Nanobody variants against a Bacillota branched-chain amino acid ABC transporter substrate-binding protein

The target was a branched-chain amino acid ABC transporter substrate-binding protein from Bacillota, or possibly one domain of it. All structures and binding changes described here were predicted by computer, not observed in experiments.

Target sequence: MSIIETNKIDAMGISKDEEGLILMLADHLDWKNEPEHLTLLQDKINAYLGFIESNQHSDTYPNIVFEYYVIDVRFKYKATENCLKFFEAINTQLREFNIQVVKSED

Starting nanobody: EVQVVESGGGLVQPGGSLRLSCAASGFSPSASPRVIGWYRQAPGNQHERVAIIFRNGGTTYPDSVKGRFTISRDNAKNTGYLQMNSLKSEDTAVYYCAALIGDYFGTAYWGQGTQVTVSS

This is the structural model for those sequences.
Amino acid sequence: MSIIETNKIDAMGISKDEEGLILMLADHLDWKNEPEHLTLLQDKINAYLGFIESNQHSDTYPNIVFEYYVIDVRFKYKATENCLKFFEAINTQLREFNIQVVKSED
Amino acid sequence: EVQVVESGGGLVQPGGSLRLSCAASGFSPSASPRVIGWYRQAPGNQHERVAIIFRNGGTTYPDSVKGRFTISRDNAKNTGYLQMNSLKSEDTAVYYCAALIGDYFGTAYWGQGTQVTVSS
């Protein structure tokens, strides 16, 4: 599963403190076409928000109520400045709702 | 224009109950609130997240209010509610509603706040 499969969660797990749900997003794309890459990433993140919003994680974790949600984007290729600005814009709107988007790089 | 308006605050004795309402309006039907949250701020403190409810009913609460506060929503009215039971003096604060509204990942809109005072 990958960023191009915008309707699927790549993986999820419970945070180390056992209070949060970590939703993992594998981004294998290089940045040669940055506008297209950012569009796909934006669509995938929105699908992850829909997953959280619909409580679909309860199929895997019945009877667990999470305090917070993290969308962890794992980049094969280092995120661009515009990608980081995009994450900041998302997080400005979402942080008050216990949702954040973070990056991980190889 | 998008508006978020709180109501239902007031003065109540310890052990009492209040129900706050958060009415959202000014958006197209397709952009109804994705998430509604309640927050509070007492003088001298940072604001504290009190309850969150997602469009399909998922909720979260911090330990400080679990078992005493219940968030709910009526999607037909675009309104969220905070039922506050077993109120304590430390619950005294201005309570704010926020809603994530708009297409895509949405924009956070905040109400003006409503005062809740728990005092004998």

Numbering runs sequentially along each chain rather than by an antibody scheme, and residues belong to the nanobody unless marked as the target's.

The starting design lay across a surface of helices and loops. V35 in CDR1, I52 in CDR2, and A98, L100 and A108 in CDR3 gathered around target F97. Beside them, framework residues Y39, H47 and W110 met target E96, and R49 hydrogen-bonded to target N98. R34 and R55 both formed salt bridges with target E53, while F54 rested against target I52, E53, Y69 and I99. In CDR3, Y104 reached target Q42 and D43, and F105 touched target Q42, F86 and I90. This design was the first baseline, the running best on which each variant was built and against which it was judged.

1. I36H+Y61D was predicted to bind more weakly. I36 in CDR1 had made no stable target contact, and Y61 in CDR2 had only grazed target E67. The variant could not be placed reliably. An aspartate near that glutamate may have been repelled, or histidine may have disturbed the nanobody's own packing.

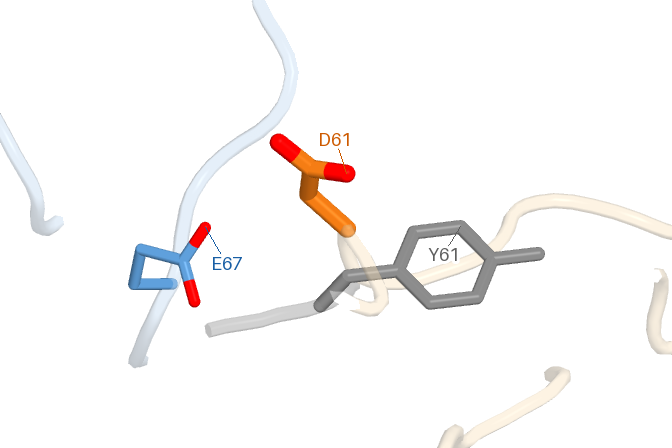
Y61D beside target E67, with the old side chain in gray, the new one in orange and the target in blue. Only one of the repeated predictions is pictured each time, with dashes for its possible hydrogen bonds; the discussion ignores those that don't recur across predictions.

2. With L100W+Y104T, both in CDR3, predicted affinity fell. L100 had leaned on target F97, while Y104 had covered target Q42 and D43, hydrogen-bonding to the latter. No dependable binding mode emerged, so crowding by tryptophan and the shorter reach of threonine both remained possible causes.

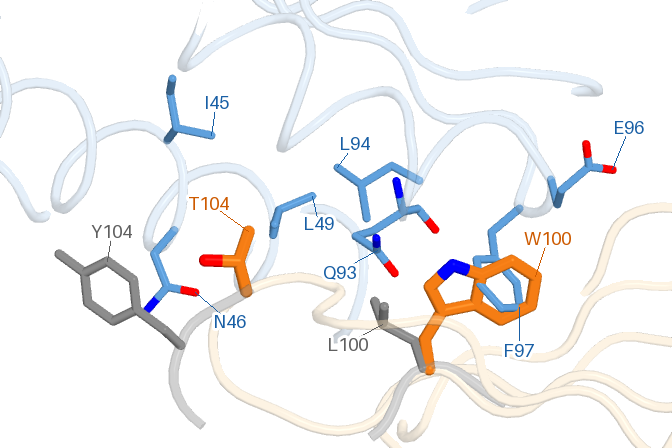
L100W+Y104T overlaid on the baseline's pose, near target N46, L49, Q93 and F97.

3. R55T, in CDR2, was predicted to impair binding. Arginine had formed a salt bridge with target E53. The variant's position on the target was uncertain, but a short, branched threonine was plausibly less able to engage that glutamate.

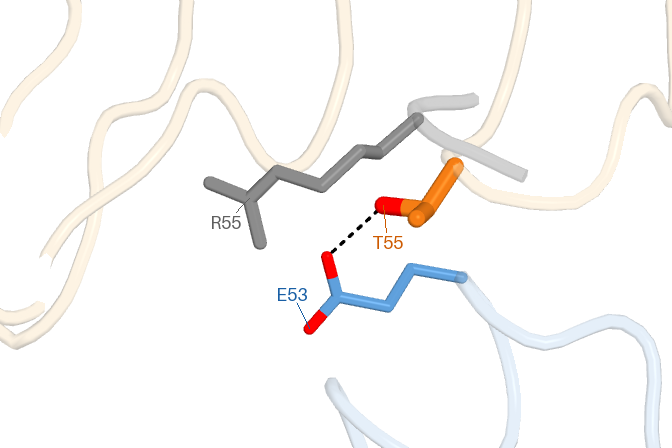
R55T next to target E53.

4. T60N+F105G was expected to reduce affinity. T60 in CDR2 had touched target E67, and F105 had lain against target Q42, F86 and I90. Glycine removed that ring and may have loosened CDR3, but with two mutations and no trustworthy complex, neither could be singled out.

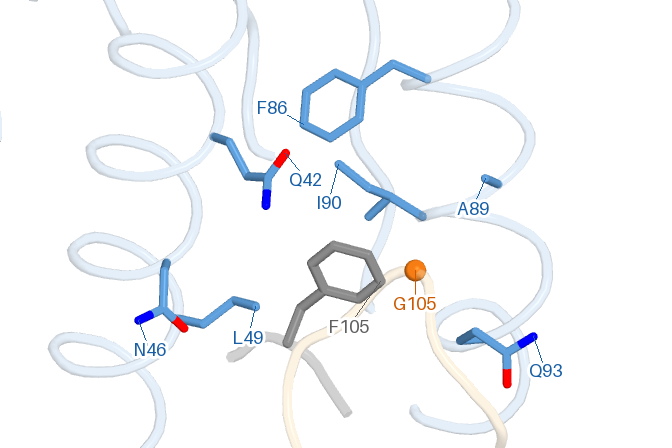
F105G overlaid on the baseline's pose, with target Q42, F86, A89 and I90.

5. For F105K alone, predicted binding was reduced. A flexible, charged side chain replaced the ring beside target F86 and I90, and the nanobody found no convincing placement. Such nonpolar neighbours would probably offer little compensation for stripping water from lysine.

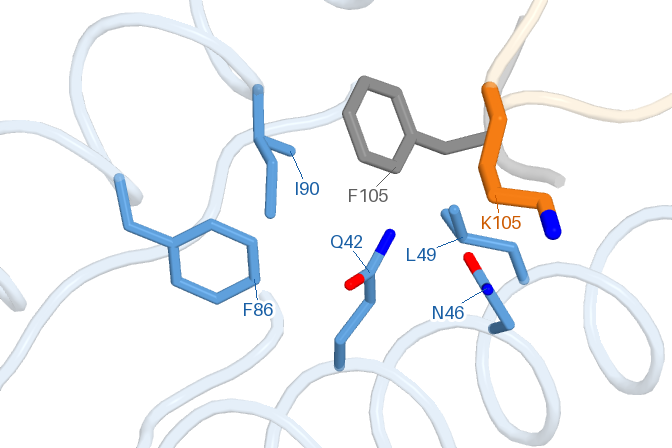
F105K among target Q42, F86 and I90.

6. Predicted affinity fell with V35W+F54N. V35 had contacted target F97, and F54 had covered a largely hydrophobic patch including target I52, Y69 and I99. The new contacts could not be established. Tryptophan may have been too bulky, or asparagine too small and polar.

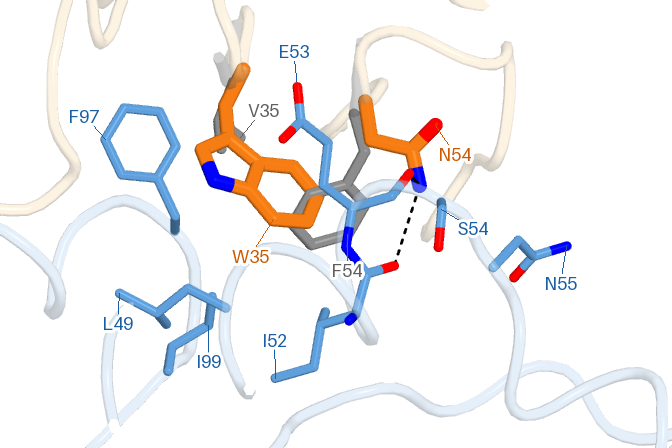
V35W+F54N with target I52, E53, F97 and I99.

7. R55Q+F105L was predicted to bind more weakly. It removed both the charge paired with target E53 and the aromatic ring beside target F86 and I90. Although the substitutions were fairly mild, no reliable complex resulted, and their effects could not be separated.

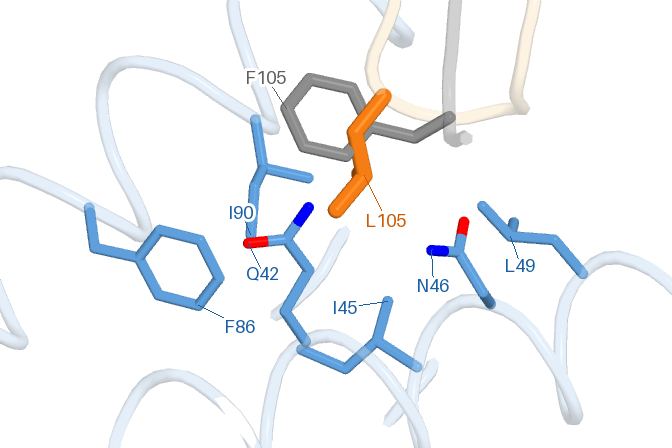
F105L near target Q42, F86 and I90.

8. G106T, in CDR3, left predicted binding essentially unchanged. Threonine, like glycine, only brushed target Q93. A salt bridge between framework K66 and target E67 disappeared at no evident cost, suggesting that it mattered little. The starting design remained the baseline.

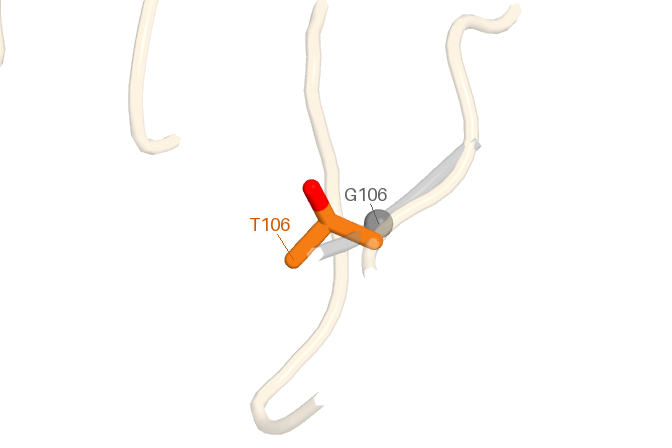
G106T, with no target residue near enough to be drawn.

9. I52Y+Y104F was predicted to impair binding. The nanobody's I52 had fitted against target F97 and N98, where tyrosine may have been too large. Phenylalanine at 104 lacked the hydroxyl needed for a side-chain hydrogen bond to target D43. Either explanation was tentative, since the variant's placement was unresolved.

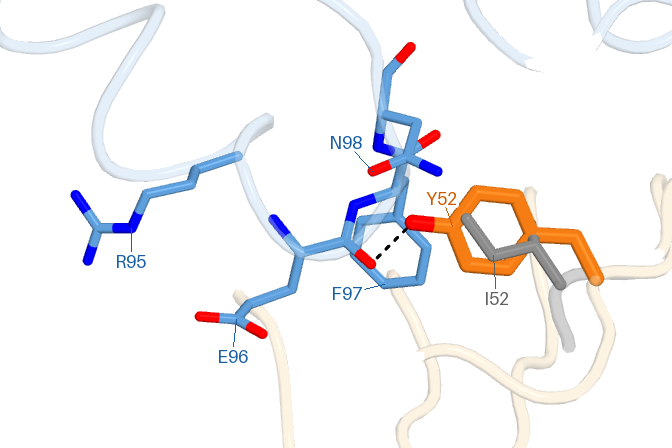
I52Y facing target E96, F97 and N98.

10. With G106P, predicted affinity rose sharply, and this variant became the baseline. Glycine had skimmed target Q93, and proline made only light contact with target N46, L49 and Q93. Around it, however, L100 and A108 gained packing against target Q93, and the Y104 backbone hydrogen-bonded to target N46, although F105 left target I90. Proline restricts the backbone, so it probably helped by holding CDR3 in a suitable shape.

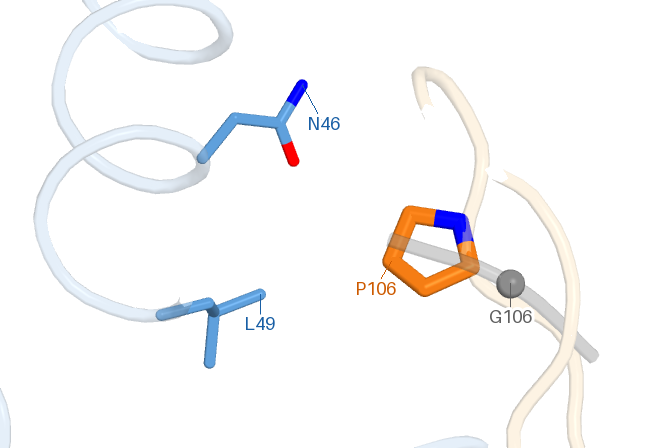
G106P alongside target N46 and L49.

11. R55S was expected to reduce affinity. The salt bridge to target E53 gave way to a glancing contact, F54 lost target I52, and F105 shifted from target Q42 toward target F86, A89 and I90. As with threonine, a small side chain seemed inadequate here.

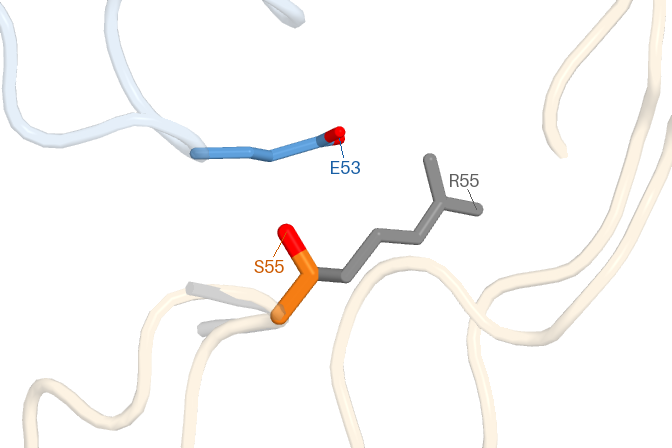
R55S beside target E53.

12. G102R, in CDR3, was predicted to bind more tightly and was carried forward. Where glycine had made no lasting contact, arginine lay against target L49 and formed a salt bridge with target E53. Its long stem and charged tip apparently suited these adjacent nonpolar and acidic residues. Among other shifts, R49 gained a hydrogen bond to target N98, while R34 lost its salt bridge to target E53.

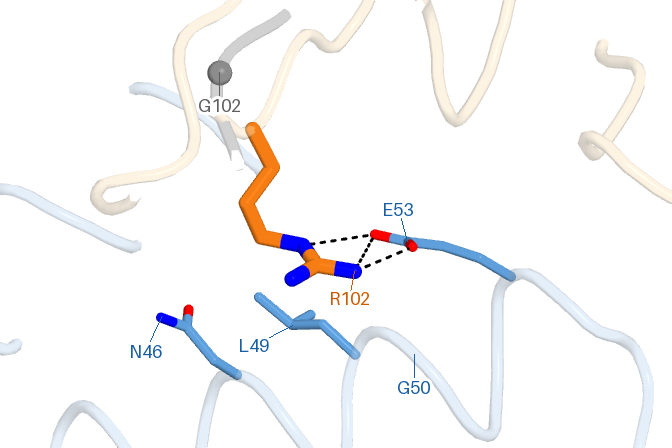
G102R with target N46, L49, G50 and E53.

13. Predicted affinity fell steeply with R102L. Leucine touched target N46 instead of target L49 and E53, and Y104 lost its hydrogen bond to target D43. R34 recovered its salt bridge, but that did not compensate. Position 102 appeared to need a polar group able to reach target E53.

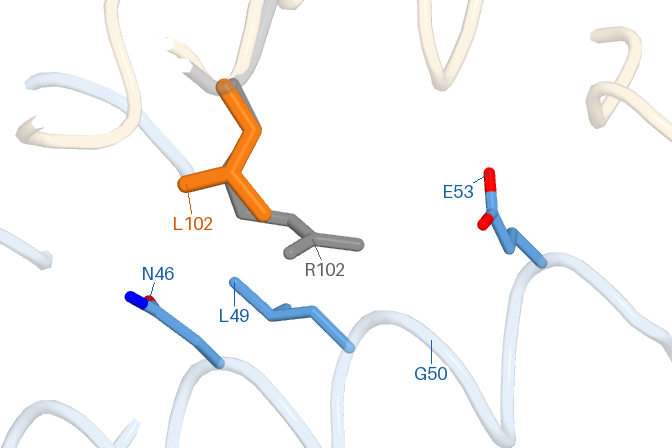
R102L amid target N46, L49, G50 and E53.

14. R55Y+F105Y was predicted to improve binding, and both mutations entered the baseline. R55 had by now been only marginally in contact with target E53, whereas Y55 packed against it and made a backbone-to-backbone hydrogen bond with it. Y105 lay on target Q42 instead of target F86, A89 and I90. R34 regained its salt bridge and L100 its contact with target Q93, while P106 lost target L49. This comparison alone could not divide the credit.

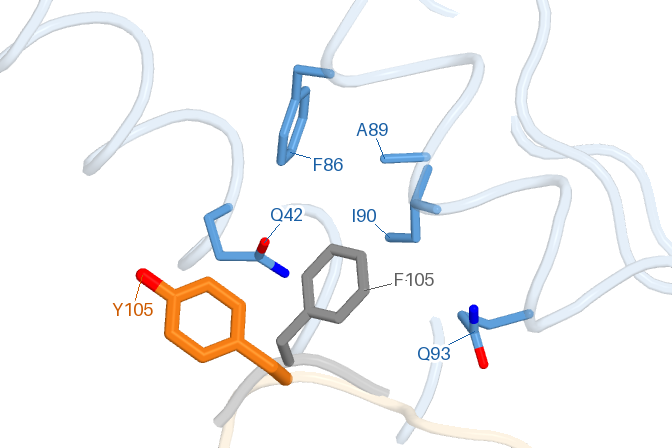
F105Y near target Q42, F86, A89 and I90.

15. The reversion Y55R reduced predicted binding. Arginine again scarcely reached target E53, and the contacts just regained by R34 and L100 were lost. Because Y105 stayed, this variant isolated a benefit of tyrosine at 55. Fit against the glutamate and its backbone seemed to count for more than opposite charge.

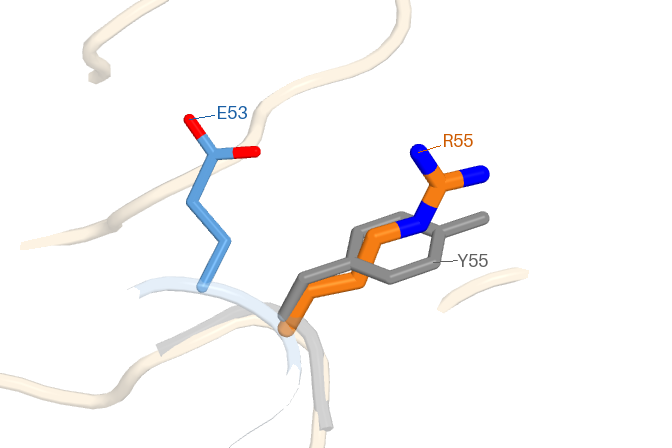
Y55R next to target E53.

16. V35I+N56G was expected to enhance affinity and became the baseline. The larger I35 kept target F97 and also reached target E53. In CDR2, G56 preserved the backbone hydrogen bond to target E53 but gave up asparagine's contacts with target S54. P106 regained target L49, while I52, Y55 and L100 each lost a packing contact. Better filling at 35 or an easier turn at 56 could have explained the gain, but neither was tested alone.

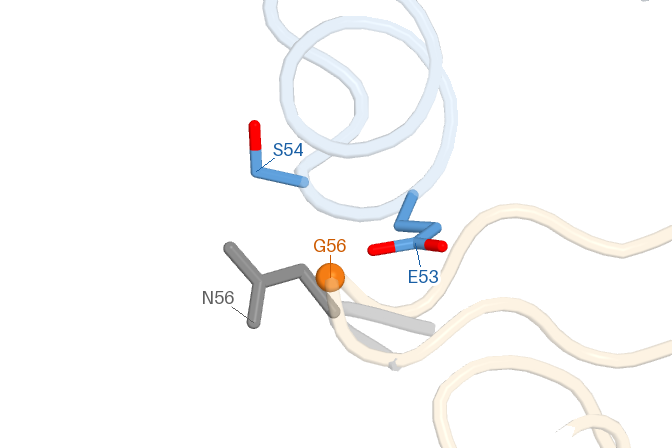
N56G beside target E53 and S54.

17. Y104L was predicted to bind more weakly. Tyrosine had packed against target Q42 and D43 and hydrogen-bonded to target D43 and, through its backbone, target N46. Leucine made only a backbone hydrogen bond to target Q42. Hydrogen bonds from H47 to target E96 and from T60 to target E67 also vanished, suggesting that tyrosine helped seat the wider interface.

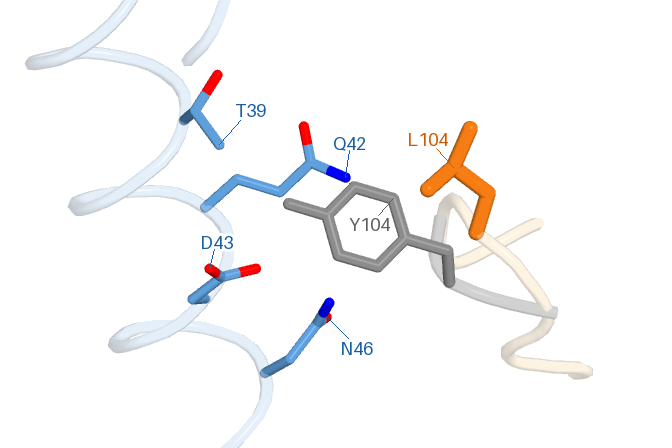
Y104L with target T39, Q42, D43 and N46.

18. With R102Y, predicted binding was about the same, and the baseline kept arginine. Tyrosine packed against target E53 and hydrogen-bonded to it, replacing the salt bridge and the contact with target L49, while L100 regained target Q93. A neutral hydrogen-bond donor could apparently stand in for the charge.

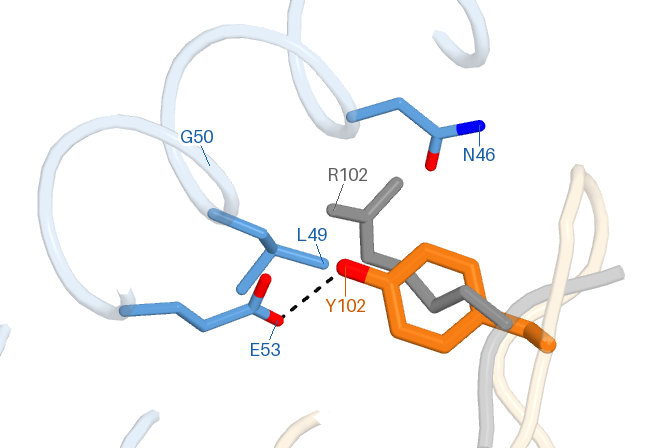
R102Y among target N46, L49, G50 and E53.

19. Y55H made no appreciable difference to predicted affinity and was not retained. Histidine kept the same backbone-to-backbone hydrogen bond with target E53. Either ring seemed able to support that arrangement, so the tyrosine hydroxyl was probably dispensable.

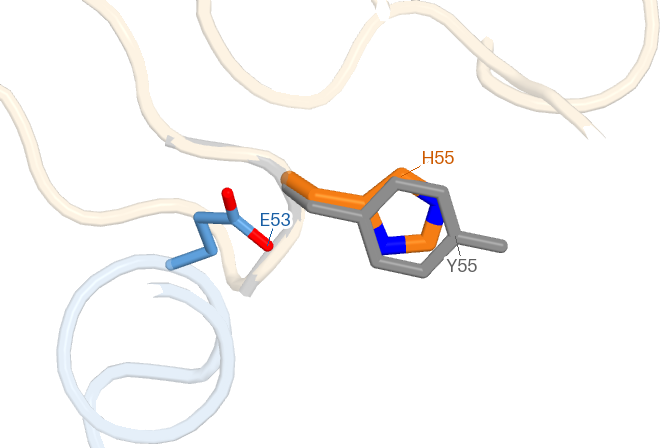
Y55H alongside target E53.

The best design overall was variant 16, carrying V35I+R55Y+N56G+G102R+F105Y+G106P. It was predicted to bind far more tightly than the start, and its interface was modelled with confidence.

Final nanobody: EVQVVESGGGLVQPGGSLRLSCAASGFSPSASPRIIGWYRQAPGNQHERVAIIFYGGGTTYPDSVKGRFTISRDNAKNTGYLQMNSLKSEDTAVYYCAALIRDYYPTAYWGQGTQVTVSS

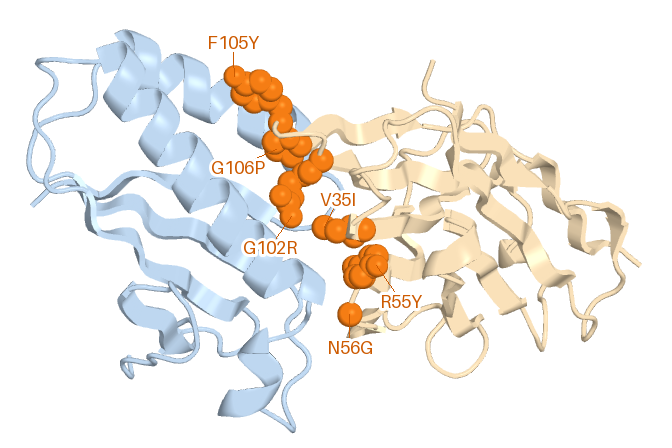
The whole final complex, with the target in pale blue, the nanobody in pale orange and side chains that differ from the start as orange spheres.

Taken together, the predictions favored a binder that surrounded target E53. That meant a salt bridge from R34, backbone hydrogen bonds from positions 55 and 56, a ring such as tyrosine or histidine at 55, and a long hydrogen-bond donor such as arginine or tyrosine at 102. Further along CDR3, they favored proline at 106, probably for loop shape, tyrosine at 104 against target Q42 and D43, and an aromatic residue at 105. I35 and G56 were supported only as a pair.

The favored designs also kept a hydrophobic cluster from positions 35, 52, 98, 100 and 108 around target F97, F54 against the patch containing target I52 and Y69, and framework contacts with target E96 and N98. The clearest things to avoid were leucine at 102 or 104, serine or threonine at 55, and lysine at 105. Large aromatics at 35, 52 or 100 and a small polar residue at 54 also accompanied weaker predicted binding, but only in double mutants, so those warnings were less certain.